User: What is the target?

Model: It is a NUDIX hydrolase from Alphaproteobacteria, or possibly one domain of it.

User: Here are the sequences.

Target: MVVFRRDPEGGPAQILMVERSGAMAFAGGAAVFPGGKVDPGDHDVVQGDRSAAPHDPDDAAARVAAIRETVEETGLVIGVNGVVTARMAEDARRRLLAGEAFAGILRDHGWAIDFPSLVPFARWWPRHREIRVYDTRFYLADVGTGALDLVADATENRNLFWAGAAEVLAMADAGRIRIIFPTRRNLERLAQWDDFDAVRRHALDTPQRIVTPWTEMRNGVPWLVIPSDAGYPVDGEPLEQASRG

Starting 68-residue minibinder: MIYKFAIGNYSVDVQIEGIPIQLYVKHPLKPVPEIYFVQDDDEDENETDDETGRRVAEELVEELEAEE

Predicted starting complex, target first:
């Protein structure tokens, strides 16, 4: 999930990144968007609340998974209808990490999935699907300014940071963090706009296509590339560079 | 982290930093390296990232060798 907040200092909108610790304290680790795979329980949540769900059941379940994984990885409860307090968010995360079903947690807090609050942004589906399916859907979500205290508490408890998309790219180019090819392409696409509403308009105006990378030779150098008509300002990079993150 | 494996004649660099897992694959007799992006559906809480990387890399190489 691509989670936006207003920059408290008035700069470009900030995006929540999850960082795994690197080998060296100042070298940084890898940075990724919060997310994970769809679980059977995510489909159970969809079956319990069809009223505003997208027509495609896989899209509906992927939105539930994006919300659930964001709670698990960041402690943020976003994309629900109802009152969310810091105490309720802490309870939900603790119960999810203990293996409790998300459908029950939603019910106990009086939460319903706010399916329309998640904006489809991208879908990535690499060629090697037979043994390890990677069908990843990226959604935009906005916490605005109203959840700043909840957001601050989440970032204090783990390797989380808020930065503008261009700032994250600059950190990666400086070697302070690493970002893999799909994350870099998505950050380059996001960096074109200063706020959530501008990115949302771009996403709605761009027909969503499945992005499948391939290797091609450019001037004797192998490149990893994506379709030039999928809304991405950068359509590839040298394969050896992509291999380093 | 990037974890490096030699599996048969393949060189596999595995980057595990969430989803997807990235594999950079080279073979001395193949003209062009490849990058694969995979999702680990067989998660084991007791595996280290090194162990996960080896398992995923071995599975990929087995599939590549079967296509040869």

Where is the site?

Model: It combines a hydrophobic surface around the target's Tyr134, Ile180, Phe181, Leu224 and Leu239 with a charged loop from His128 to Arg132. All structures and binding outcomes here are computed, and none is measured.

User: Is binding preserved in the G18S variant?

Model: It is predicted to improve, making this the best design so far. The binder's loop residue Gly18 only grazes the target's Arg20, whereas serine rests against Ile180. Binder Ile19 trades Tyr134 for Arg20, Phe37 gains Ile180, and Gln15 hydrogen-bonds to Ser243's backbone. The loop probably settles more snugly.

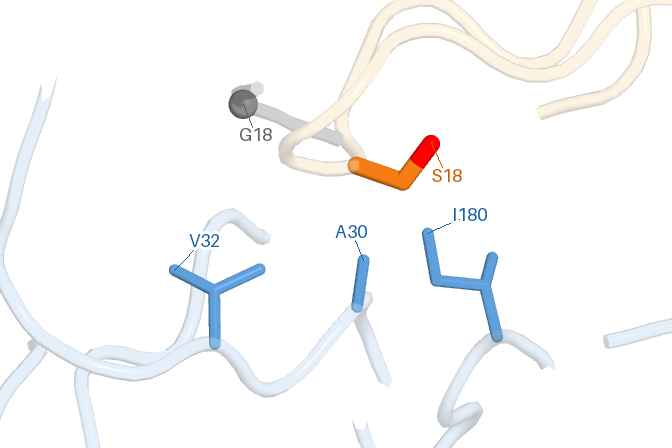
G18S near the target's Ala30, Val32 and Ile180, with the old side chain gray, the new one orange and target residues blue. The close-ups each come from a single predicted structure, whose polar contacts are dashed; the text goes by what most predictions agree on, which may be fewer bonds.

User: Does Q22M make a better or a worse binder?

Model: A far worse one, by prediction. The binder's Gln22, on strand 3, hydrogen-bonds to the target's backbone at Ala242 and Ser243. Methionine lacks the amide for this, which may explain why no reliable pose emerges.

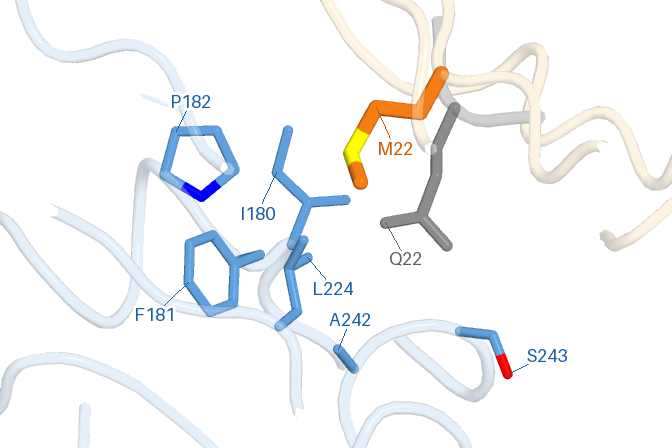
Q22M near the target's Ile180, Phe181, Ala242 and Ser243.

User: What is the impact of R55Q on binding strength?

Model: Predicted strength increases, and the mutation joins G18S in the best design so far. The binder's helical Arg55 lies near the target's Arg132, also positive. Neutral glutamine only brushes it, presumably relieving repulsion. Binder Gln39 gains contact with Arg132, while Asp42 loses its packing and salt bridge there.

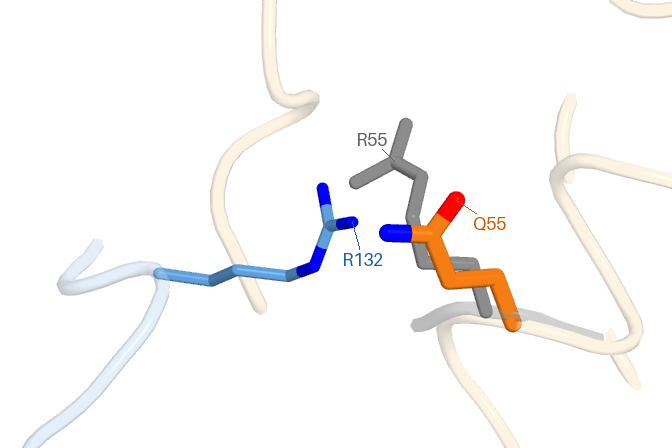
R55Q beside the target's Arg132.

User: Does binding hold up with Q22V?

Model: No, it is predicted to fall sharply, with no dependable pose. Like methionine, valine cannot reproduce binder Gln22's hydrogen bonds to the target's backbone, suggesting that this position needs its polar tip.

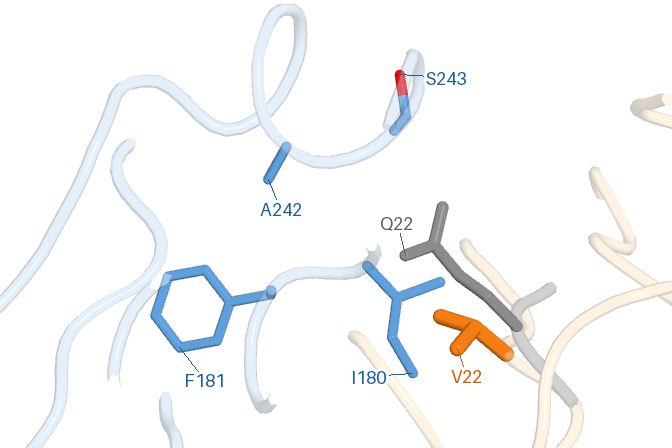
Q22V near the target's Ile180, Phe181, Ala242 and Ser243.

User: Is the binder better or worse with I2L?

Model: Much worse, in the prediction. The binder's loop residue Ile2 just touches the target's Ser243. Leucine makes no consistent contact, and binder Phe37 loses the target's Phe181. These small changes hardly explain so large a drop.

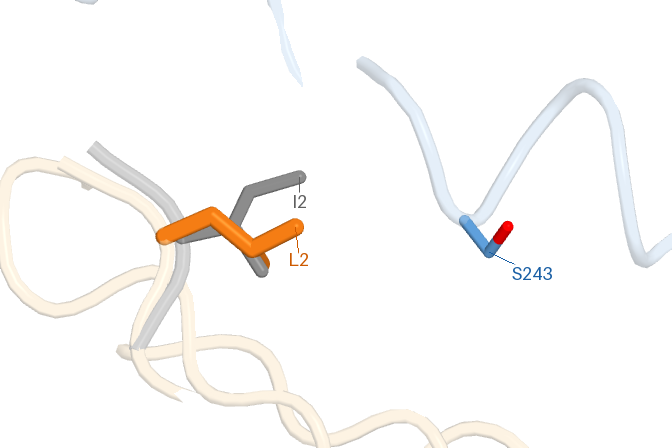
I2L beside the target's Ser243.

User: How does V32Y affect binding strength?

Model: Computed strength decreases greatly. The binder's loop residue Val32 lies against the target's Met217 and Pro222. Tyrosine keeps these and adds Thr215, and binder Asp40 gains a salt bridge to Arg132. However, binder Gln22 loses its hydrogen bond to Ala242, and Tyr24 leaves Leu239. The bulky ring may displace strand 3.

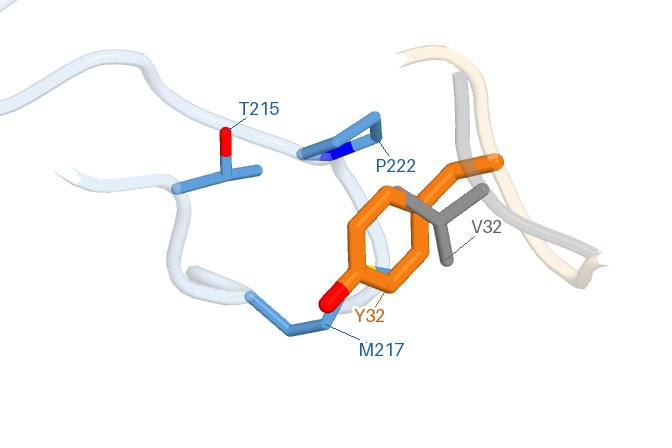
V32Y with the target's Thr215, Met217 and Pro222.

User: Is binding preserved with D41F?

Model: Yes, it is predicted to be essentially unchanged, and the mutation is not kept. The binder's loop residue Asp41 forms a salt bridge with the target's Arg132, while phenylalanine packs against that arginine, perhaps compensating. Binder Asp42 gains the target's Lys37, but Val38 and Val56 lose Arg132.

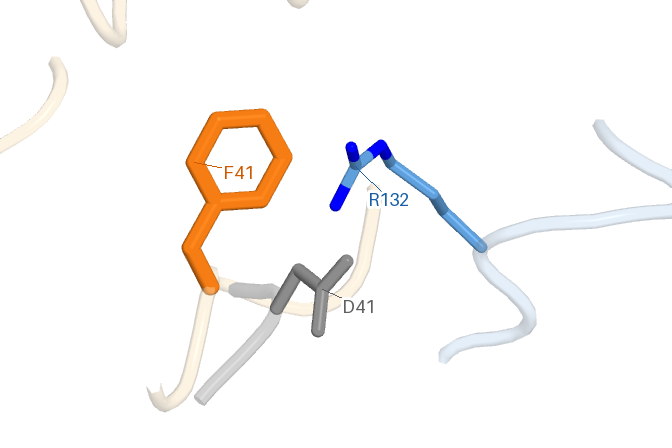
D41F beside the target's Arg132.

User: Does M1F give a better or a worse binder?

Model: A far worse one is predicted. The binder's terminal Met1 only skims the target's Arg178, yet with phenylalanine no convincing pose is found. That faint contact does not account for the result.

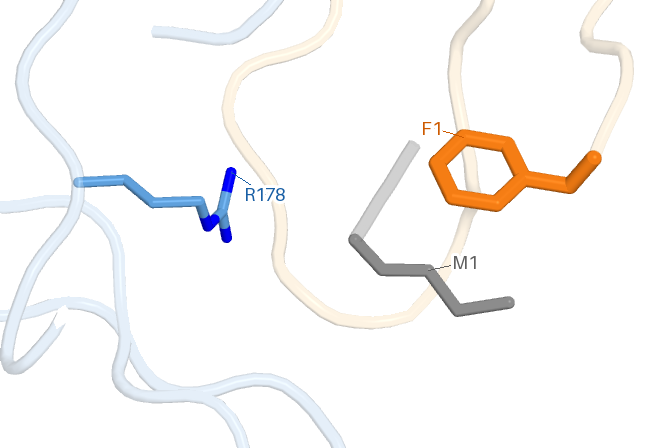
M1F laid onto the earlier design's pose, near the target's Arg178.

User: What does P20M do to binding strength?

Model: Predicted strength decreases. Methionine contacts the target's Tyr134 and Ile180, as the binder's Pro20 does, but its neighbours rearrange. Binder Gln15 and Glu17 gain contacts with Ile180, and Glu17 with the target's Val32. Meanwhile Ser18 loses Ile180, and Ile19 loses the target's Arg20 and Val32. Proline's rigid ring probably holds this loop in shape.

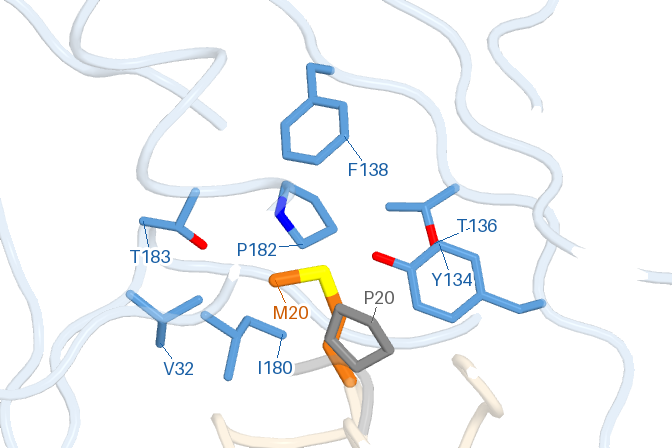
P20M among the target's Val32, Tyr134, Ile180 and Pro182.

User: Does the L60T variant retain binding?

Model: No, predicted binding drops steeply, leaving no trustworthy pose. The binder's helical Leu60 leans on the target's Arg129. Threonine is shorter, more polar and less suited to helices, so it may weaken both contact and fold.

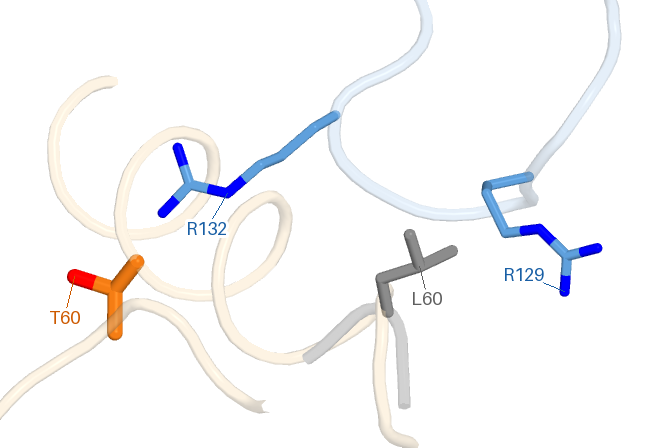
L60T laid onto the earlier design's pose, near the target's Arg129 and Arg132.

User: Is Q39E better or worse?

Model: Neither; predicted binding stays comparable, and glutamine remains. At this binder loop position, both residues lie against the target's Lys37, Arg132 and Tyr134 and form a backbone-to-backbone hydrogen bond with Arg132. Shape and backbone seem to matter more here than charge.

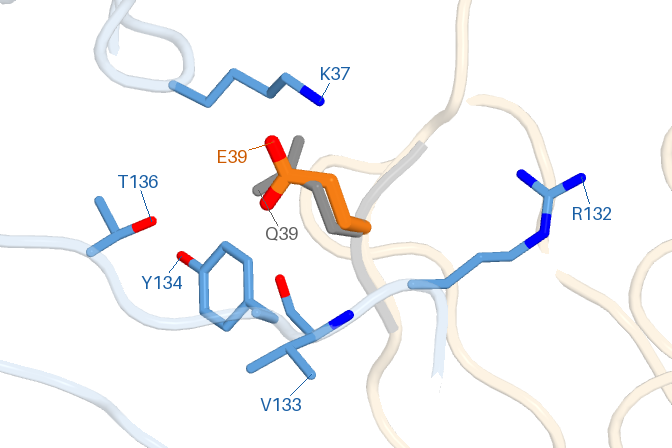
Q39E with the target's Lys37, Arg132 and Tyr134.

User: What is the impact of Q15I?

Model: Predicted binding strength increases, so it joins G18S+R55Q in the best design so far. The binder's Gln15, on strand 2, hydrogen-bonds to the target's Arg178 and Ser243's backbone. Isoleucine instead packs against Arg178 and Ile180. Binder Ile2 also settles against Arg178, and Glu17 against Arg20 and Ala30. Nonpolar packing appears to outweigh the lost bonds.

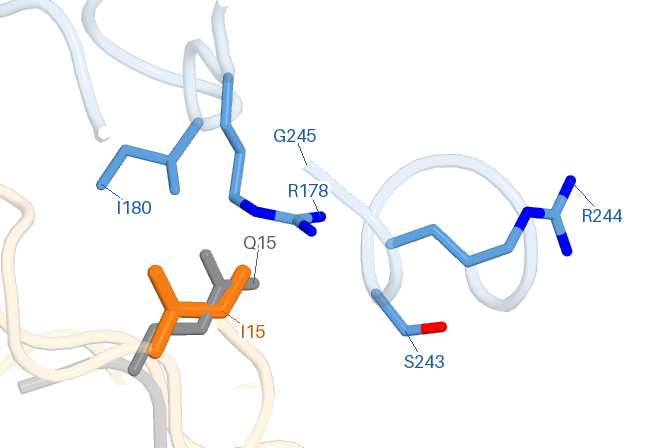
Q15I near the target's Arg178, Ile180 and Ser243.

User: Is binding preserved with E34Y?

Model: No, a large reduction is predicted, and the pose becomes uncertain. The binder's Glu34, on strand 4, hydrogen-bonds to the target's Thr215. Tyrosine's bulky ring probably cannot place its hydroxyl where the carboxylate sits.

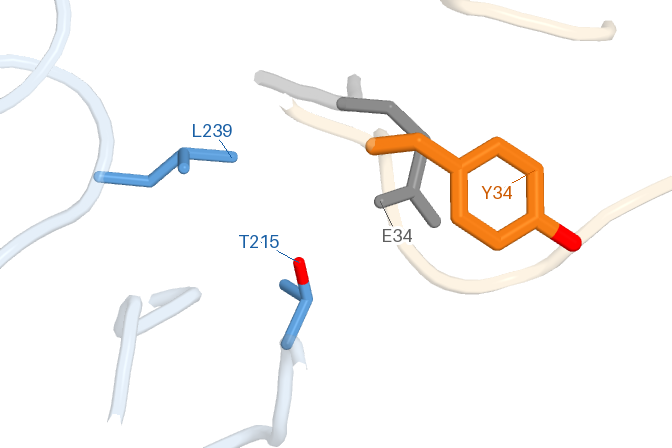
E34Y near the target's Thr215 and Leu239.

User: Does V12L make the binder better or worse?

Model: Far worse, by prediction, with no reliable pose. The binder's Val12, on strand 2, has no lasting target contact, so the interface offers no explanation. Valine suits strands, and leucine might disturb the binder's own fold.

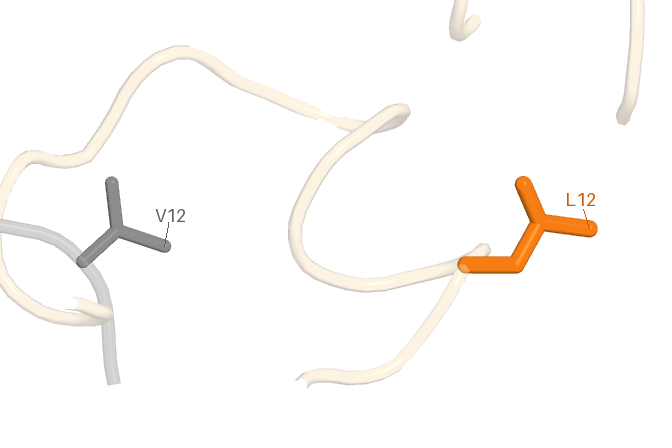
V12L laid onto the earlier design's pose, with no target residue close enough to draw.

User: How does D41F affect binding now that Q15I is present?

Model: Predicted strength decreases greatly, and no credible pose remains. Binder Asp41 now forms its salt bridge with the target's Lys37 instead of Arg132. Phenylalanine can apparently substitute beside the arginine but not in this arrangement, so a mutation's tolerance can depend on its background.

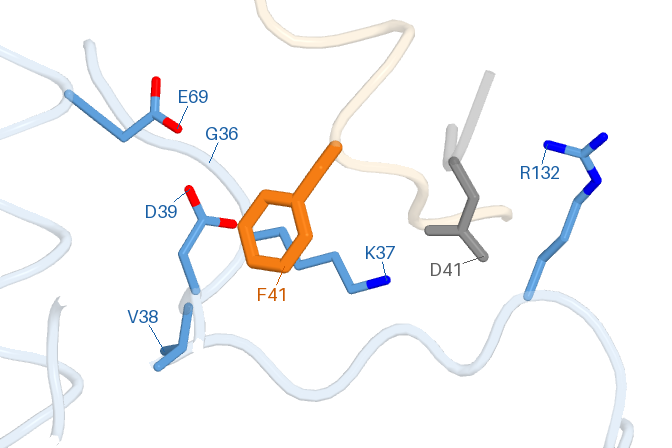
D41F laid onto the earlier design's pose, near the target's Lys37 and Arg132.

User: Does binding hold up with I2L on this background?

Model: No, it is again predicted to fall sharply, this time without a dependable pose. Binder Ile2 now rests on the target's Arg178. Since leucine also fares badly before that contact develops, isoleucine's branching may matter to the binder's own structure.

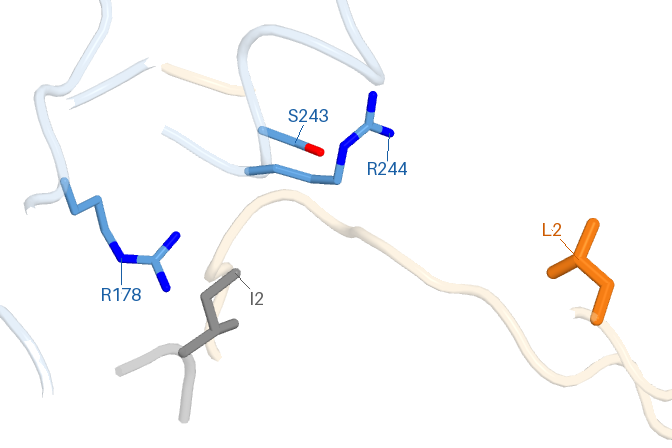
I2L laid onto the earlier design's pose, near the target's Arg178, Ser243 and Arg244.

User: Which design is best overall?

Model: G18S+R55Q+Q15I, which has a confidently modelled interface and is predicted to bind far better than the start.

Its sequence: MIYKFAIGNYSVDVIIESIPIQLYVKHPLKPVPEIYFVQDDDEDENETDDETGRQVAEELVEELEAEE

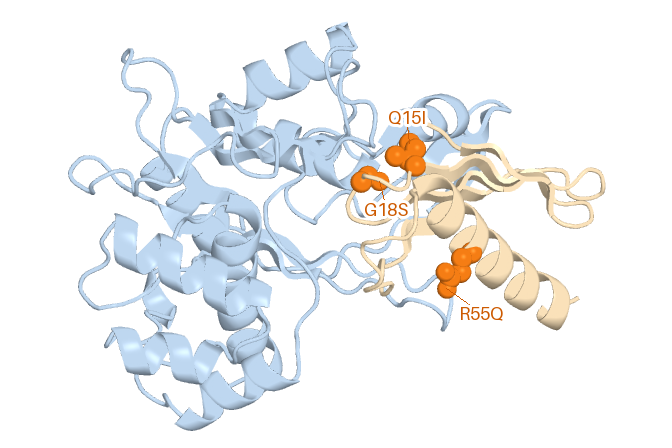
The whole final complex, with the target pale blue, the binder pale orange and side chains that differ from the start as orange spheres.

User: What does this target want from a binder?

Model: The predictions favor a hydrophobic centre, with binder Ile35 against the target's Leu224 and Leu239, and Phe37 against Pro126, Ile180, Phe181 and Pro182, though neither binder position is varied here. Binder Ile15, small Ser18 and rigid Pro20 gather around the target's Ile180. Polar side chains are favored at binder Gln22, for the backbone of Ala242 and Ser243, and at Glu34, for Thr215.

Along the target's positive residues, the predictions favor neutral Gln55 and nonpolar Leu60, with binder Asp41 pairing with Lys37, Glu59 with Arg132, and Glu63 and Glu67 with Arg129. Binder position 39 accepts glutamine or glutamate.

They disfavor positive charge near the target's Arg132, nonpolar replacements for binder Gln22, and aromatic rings at positions 1, 32, 34 and, in the final design, 41. They also favor keeping binder Ile2 and Val12, where even leucine is costly despite little or no target contact.